The target was a bacterial IS110 family transposase, possibly a single domain of it.

Target sequence: MKFYIKQHKYYCSIDLHTRSMYVCILDSKSQVKFHKNIKTSPDALMKAIKPYLDDLVVAHVLPALGSRFL

Starting antibody Fv, numbered sequentially along each chain: VH: EVKLEESGGGLVQPGGSMKLSCATSGFTSVYYSVDWVRQSPEKGLEWVAEIMTFLGFSATYYAESVKGRFTISRDDSKRRVYLQMNTLRAEDTGIYYCTGNQQGLLGFNYWGQGTLVTVSA VL: DVVMTQTPLSLPVSLGNQASISCRSSQSLVDENGNTYLHWYLQKPGQSPKLLIYKVSNRYSGVPDRFSGSGSGTDFTLKISRVEAEDLGVYFCSQTSLDSSTFGSGTKLEIK

This is the structural model for those sequences.
């Protein structure tokens, strides 16, 4: 049995900057599904996450400015 | 449990304006969307507008038939989503449903009961 | 825009018999990751639409297993294996993308 029984399919981490953000999405086996620097805009973010919304959790949002979006 | 409840419908003249409100509750995901879908006997179900929310980011989208005339918005402090409708036309008449999704289906899982908008001279 | 075409528009059926409803899209609904956001809704008289089937073939919570969805690309089918009285109403297919959604014209399921 795995140590954590409530795993998710996808894990998202965001390194947020004023004009760009680095978005990384991993699956439950730590395989990279998305790893790109994109424009800091709602539309770009929604396009990036769309294929993974089935079971997506946010692991990290950096820096602290990004926490206002939680 | 997600609950959606529309209000603000009524009778309005062509060229007029109206603001619909959707009271929202029960969304628990970091992702959710709220949409307006309207229904008329002539056109059936027609998607109107969407506000998608992820980590506080919001993106809005509109059907071509309403771009430039309708604005979808949200007020998190009041737990409401609004549809501001300007320059109304007879073909905008219908039952307006507030609908939503938080399970990544990119569809319409939750529906309110609808509010009637009648655009008539 | 993606156009969704449903057939038939009216479907009379005897209770206990199978019903089959077709939905076609004007372009492929498969995205680059293999997802297909084709959904089916039922609107019973006097009610709001309710989700039945999501992403082609997945039954939503509480939907009886007599409902099934299938298809790929541009051609999709909803089947009801043994129609019951509570299944009457109008069935809609829809497609959803990031920035738009469209519905089929509906299929009214009625008792013969």
């Amino acid at each position: 049995m795995k140590f954590y029984i409530k795993q998710h399919k996808y894990y998202c981490s965001i390194d947020l900057h004023t004009r760009s953000m680095y978005v990384c999405i991993l699956d439950s086996k730590s395989q990279v599904k998305f790893h790109k620097n994109i424009k800091t805009s709602p539309d770009a973010l929604m396009k990036a996450i769309k294929p993974y919304l089935d079971d997506l959790v946010v692991a990290h949002v950096l820096p602290a400015l990004g926490s206002r979006f939680l | 449990e997600v609950k959606l409840e529309e209000s603000g419908g009524g009778l309005v003249q062509p060229g007029g304006s109206m603001k619909l409100s959707c009271a929202t509750s029960g969304f628990t995901s970091v992702y959710y969307s709220v949409d307006w879908v309207r229904q008329s006997p002539e056109k059936g179900l027609e998607w109107v507008a969407e506000i998608m929310t992820f980590l506080g980011f919001s993106a809005t989208y509109y059907a071509e038939s309403v771009k430039g005339r309708f604005t979808i918005s949200r007020d998190d402090s009041k737990r409401r989503v609004y549809l501001q409708m300007n320059t109304l036309r007879a073909e905008d008449t219908g039952i307006y449903y507030c609908t939503g999704n938080q399970q990544g289906l990119l569809g319409f899982n939750y529906w309110g009961q609808g509010t009637l908008v009648t655009v008539s001279a | 825009d993606v156009v969704m075409t449903q057939t038939p528009l009216s479907l009379p059926v005897s209770l206990g018999n199978q019903a089959s409803i077709s939905c076609r899209s004007s372009q492929s609904l498969v995205d680059e990751n293999g997802n297909t956001y084709l959904h089916w809704y039922l609107q019973k008289p006097g009610q709001s639409p309710k989700l039945l089937i999501y992403k082609v073939s997945n039954r939503y919570s509480g939907v009886p297993d007599r409902f099934s969805g299938s298809g790929s690309g541009t051609d999709f089918t909803l089947k009801i294996s043994r129609v019951e009285a509570e299944d009457l109403g109008v069935y809609f297919c829809s497609q959803t993308s990031l920035d738009s959604s469209t519905f089929g014209s509906g299929t009214k399921l009625e008792i013969k």

All structures and binding outcomes described here were predicted by computer, and none was measured.

The first candidate applied heavy-chain F57L/Q103G to the starting design, the initial template. In CDR-H2, F57 lay against target P42, L45 and F69, while Q103 in CDR-H3 only grazed target L53 and D54. The variant showed poorer predicted binding and was dropped. It could not be placed reliably on the target. The smaller leucine may have covered the hydrophobic patch less well, or glycine may have loosened CDR-H3, but the effects could not be separated.

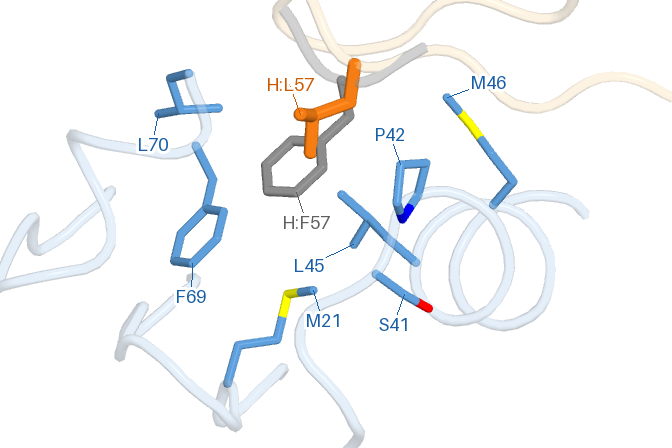
Heavy-chain F57L, with the old side chain in gray, the new one in orange and target residues, including P42, L45 and F69, in blue. Throughout, dashed lines are the polar contacts of just the one model drawn; the description keeps to bonds found in a majority of the models.

Heavy-chain A59Y was next paired with light-chain S97Y. The alanine, in CDR-H2, rested on target P42, and the serine, in CDR-L3, made marginal contact with target K50. Were the pair adopted, the target was predicted to be held far more weakly, so the template stood. No dependable bound structure emerged. Both substitutions put a bulky ring in place of a small side chain, making crowding at either site a plausible cause.

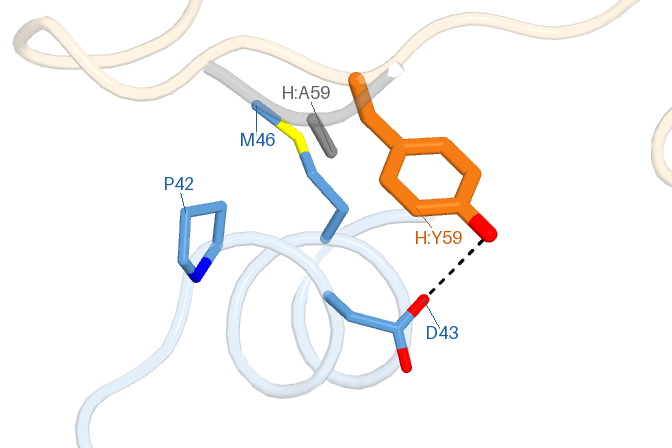
Heavy-chain A59Y beside target P42, D43 and M46.

Heavy-chain T53V altered a CDR-H2 residue that only brushed target M46. The modelled interaction kept about the strength of the template, which was retained. Valine touched M46 just as lightly. Since it resembles threonine in shape but lacks the hydroxyl, that group probably contributed little.

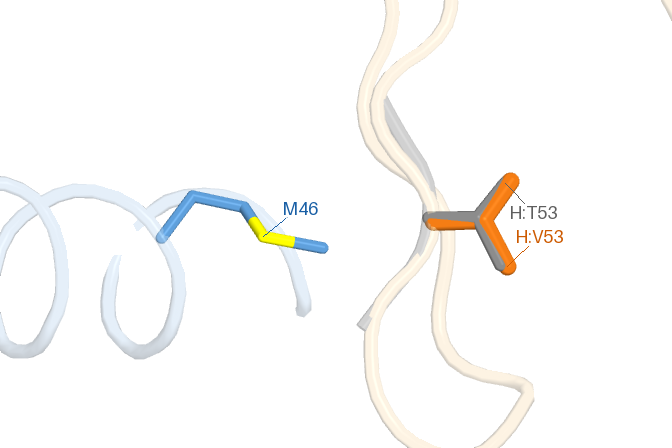
Heavy-chain T53V with target M46.

Heavy-chain F54L replaced a CDR-H2 ring that sat among target L45, M46, I49, L56 and V58. The variant showed much poorer computed binding and was discarded. Its position on the target was uncertain, so no new contacts could be assigned. Leucine preserved the nonpolar character of the site, which suggested that this hydrophobic pocket also called for the size and flat shape of phenylalanine.

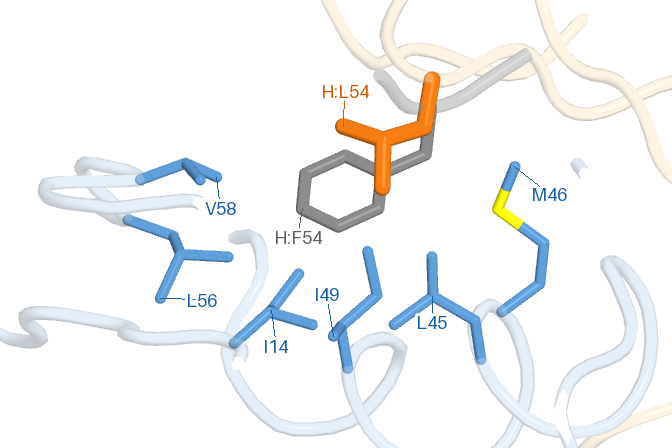
Heavy-chain F54L among target I14, L45, M46, I49, L56 and V58.

In CDR-H3, heavy-chain L106F enlarged a residue that leaned on target L53. With this substitution, the target was expected to be held about equally tightly, and leucine was kept. The phenylalanine lay against target D54 instead, apparently exchanging one contact for another without net benefit.

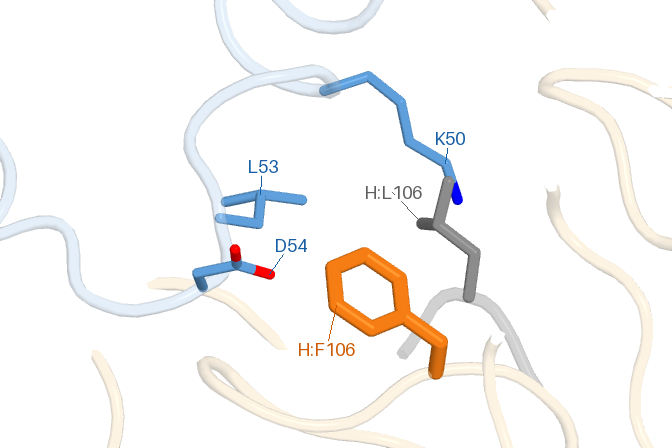
Heavy-chain L106F near target K50, L53 and D54.

Light-chain N33L changed a CDR-L1 residue in contact with target P51. The predicted interaction gained strength, and this candidate became the template. Leucine kept the contact with P51 and also reached target Y52. A nonpolar side chain probably suited the proline and tyrosine rings better than an amide, which is costly to remove from water without a hydrogen-bonding partner.

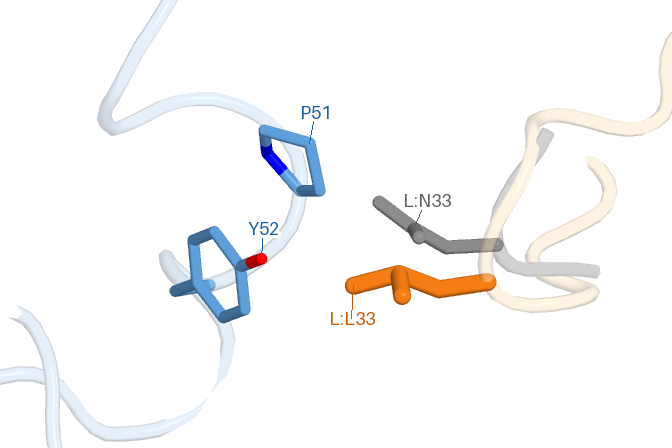
Light-chain N33L with target P51 and Y52.

On the new template, light-chain L98M exchanged a CDR-L3 leucine that nestled against target M46, K47 and K50. The variant showed essentially unchanged predicted binding and was not carried forward. Methionine met the same residues, so a flexible hydrophobic side chain of similar size appeared able to stand in for leucine.

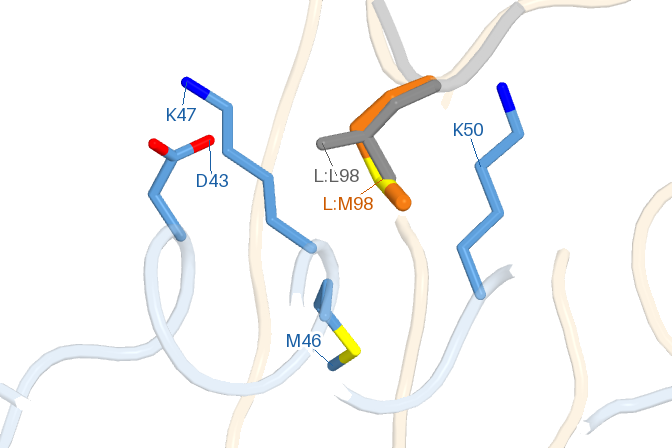
Light-chain L98M beside target D43, M46, K47 and K50.

Light-chain L98D put a negative charge in place of the same leucine, next to target M46, K47 and K50. Had it been adopted, the target would have been held far more weakly according to the prediction, and leucine stayed. The complex could not be modelled with confidence. Although the lysines were possible charge partners, the short, polar aspartate probably could not replace the nonpolar contact that leucine made in this template.

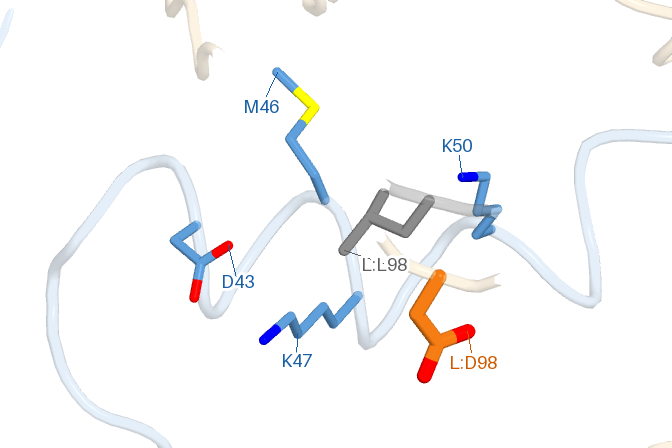
Light-chain L98D with target D43, M46, K47 and K50.

Heavy-chain F57M removed a ring that, in the current template, touched target S41, P42, L45 and F69. The computed interaction roughly matched the template in strength, and the substitution was set aside. Methionine retained only the contact with F69. The shrunken contact did not explain the level result, although methionine is often a good partner for aromatic rings.

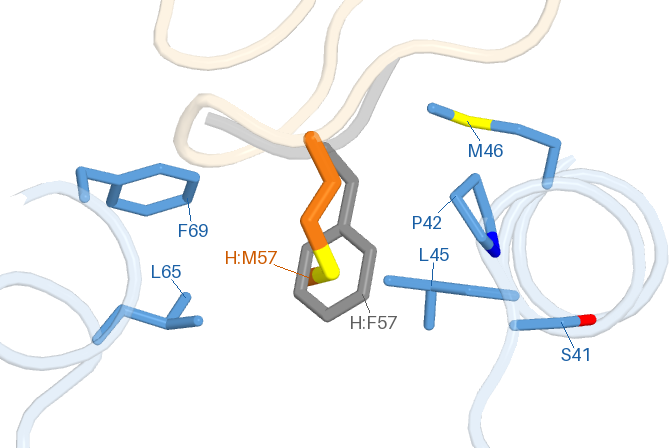
Heavy-chain F57M with target residues including S41, P42, L45 and F69.

Another candidate combined heavy-chain F57L with light-chain L33N, a return to the starting asparagine. Beforehand, the phenylalanine contacted target S41, P42, L45 and F69, and the leucine contacted target P51 and Y52. The variant showed poorer modelled binding, leaving the template in place. Heavy-chain L57 kept only P42 and F69, whereas light-chain N33 still reached P51 and Y52. Undoing the earlier gain could have accounted for the decline, so the share due to F57L remained unclear.

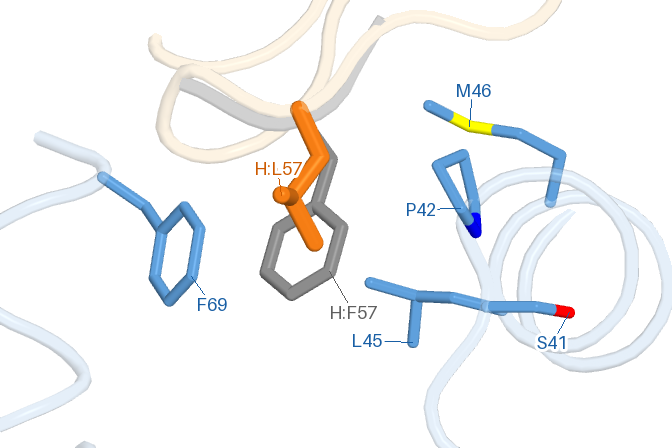
Heavy-chain F57L near target S41, P42, L45, M46 and F69.

Light-chain L98I swapped the leucine lying against target M46, K47 and K50 for its isomer. With isoleucine in place, the target was predicted to be held more weakly, and the candidate was rejected. The new side chain made no consistent contact, and light-chain N35 lost a hydrogen bond to the backbone of target P51, although heavy-chain L106 regained contact with target L53. Branching closer to the backbone may have fitted poorly and shifted the antibody, a problem that leucine and methionine would both have avoided.

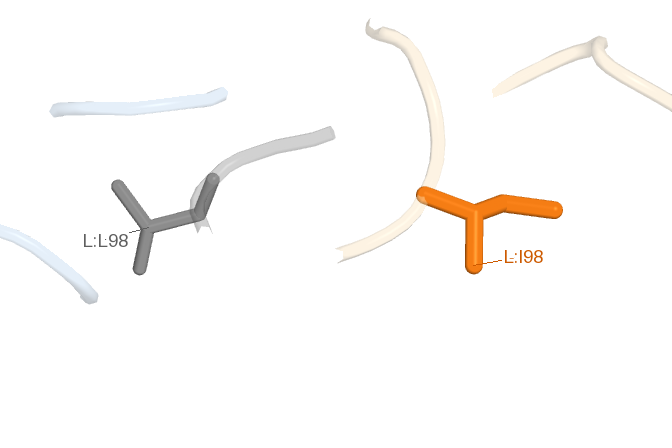
Light-chain L98I, with the previous binder superimposed on the new pose and no target residue near enough to be drawn.

Heavy-chain F54Y added a hydroxyl to the ring surrounded by target L45, M46, I49, L56 and V58. The predicted interaction lost a great deal of strength against the template, and phenylalanine was kept. No reliable binding arrangement was found. The hydroxyl probably lacked either room or a polar partner in the pocket. Together with F54L, this pointed to a site selective for both shape and nonpolar character.

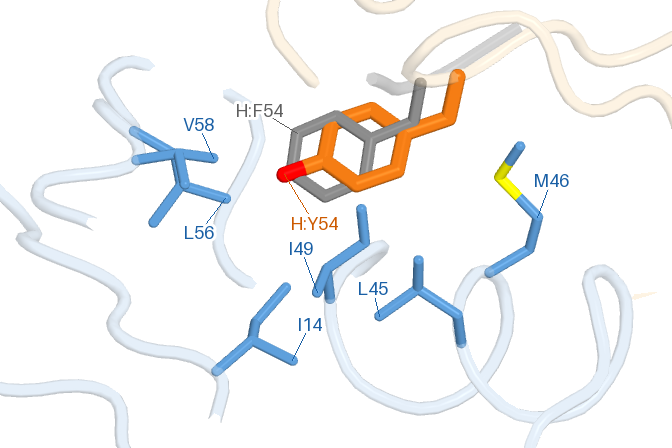
Heavy-chain F54Y among target I14, L45, M46, I49, L56 and V58.

Heavy-chain M52A/L106R shortened a CDR-H2 methionine that rested on target M46 and placed a positive charge at a CDR-H3 position with no persistent contact in the template. The variant showed better predicted binding and became the template. Heavy-chain A52 still touched M46, R106 found no stable partner, and light-chain L98 lost its contacts with target M46 and K47. These contacts did not readily explain the gain. Alanine may have let the interface settle differently, or arginine may have been drawn toward target D54 from a distance, but neither substitution was tested alone.

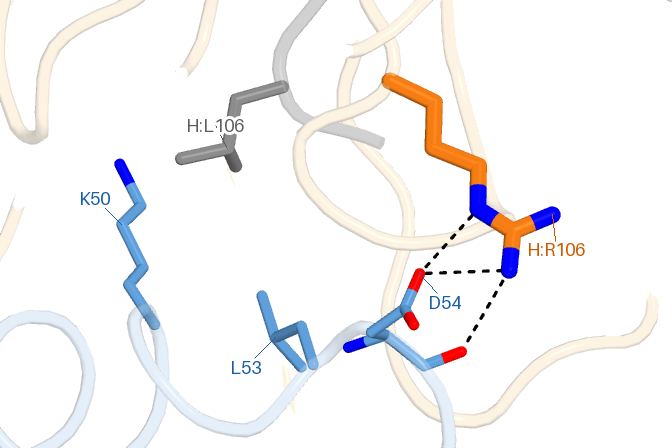
Heavy-chain L106R with target K50, L53 and D54.

Light-chain L98D was then made on this template, where the leucine lay against target K50 and formed a backbone hydrogen bond to it. Were aspartate adopted here, the target was expected to be held about equally tightly, and the template was unchanged. The hydrogen bond survived while the side-chain contact disappeared, and heavy-chain Y31 came to rest on K50. The contrast with the earlier large loss suggested that leucine mattered less once it no longer engaged target M46 and K47, since a backbone bond depends little on the side chain.

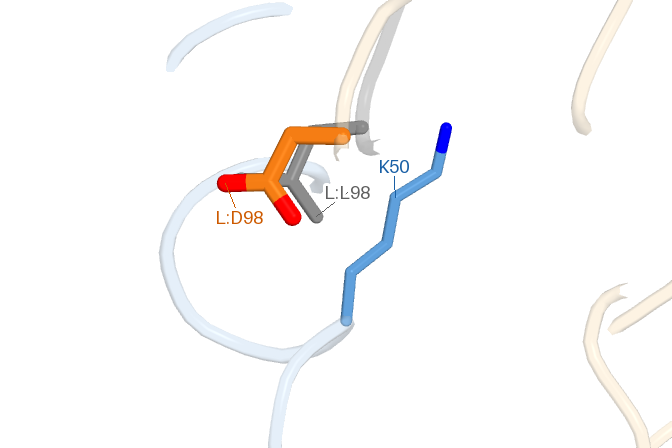
Light-chain L98D beside target K50.

Heavy-chain F57W enlarged the CDR-H2 ring, which at this stage touched target P42 and L45. The modelled interaction gained strength over the template, and the substitution was accepted. Tryptophan gave up L45 but spread across target L16, T40, S41, P42, F69 and L70. Its broad indole ring probably covered this largely nonpolar surface more fully than phenylalanine, methionine or leucine could.

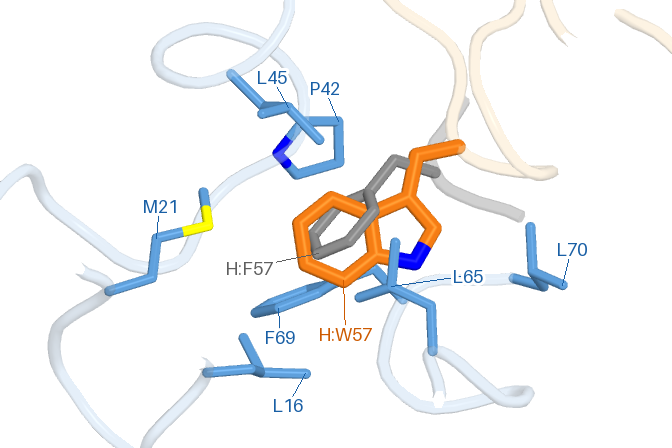
Heavy-chain F57W with target residues including L16, P42, F69 and L70.

The best design overall carried heavy-chain M52A/F57W/L106R and light-chain N33L. It was predicted to bind far better than the starting design, with moderate confidence in the modelled interface.

Final sequence: VH: EVKLEESGGGLVQPGGSMKLSCATSGFTSVYYSVDWVRQSPEKGLEWVAEIATFLGWSATYYAESVKGRFTISRDDSKRRVYLQMNTLRAEDTGIYYCTGNQQGLRGFNYWGQGTLVTVSA VL: DVVMTQTPLSLPVSLGNQASISCRSSQSLVDELGNTYLHWYLQKPGQSPKLLIYKVSNRYSGVPDRFSGSGSGTDFTLKISRVEAEDLGVYFCSQTSLDSSTFGSGTKLEIK

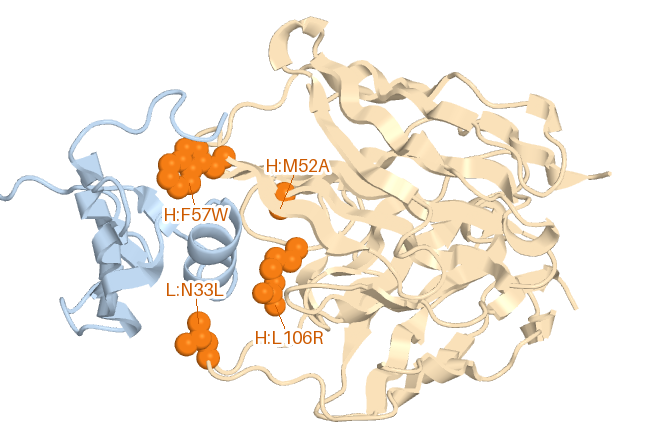
The whole final complex, with the target in pale blue, the binder in pale orange and side chains that differ from the start as orange spheres.

Overall, the predictions favored a binder that covered the target's hydrophobic surface with aromatic side chains from CDR-H2. Heavy-chain position 54 called for phenylalanine in the pocket of target L45, M46, I49, L56 and V58, and heavy-chain position 57 did best with tryptophan reaching from target P42 to L16, F69 and L70. Alanines at heavy-chain positions 52 and 59 lay against target M46, although the former was favored only in combination with heavy-chain R106. At light-chain position 33, leucine was preferred to asparagine against target P51 and Y52. The final model also contained salt bridges from heavy-chain E50 to target K50 and from light-chain K55 to target D54, neither of which was probed by substitution.

The predictions disfavored leucine or tyrosine at heavy-chain position 54, the paired tyrosines at heavy-chain 59 and light-chain 97, and both combinations containing heavy-chain F57L. While light-chain position 98 engaged target M46 and K47, it accepted leucine or methionine but not isoleucine or aspartate. Aspartate was tolerated there only in the later template, in which that position was tied to target K50 through the backbone.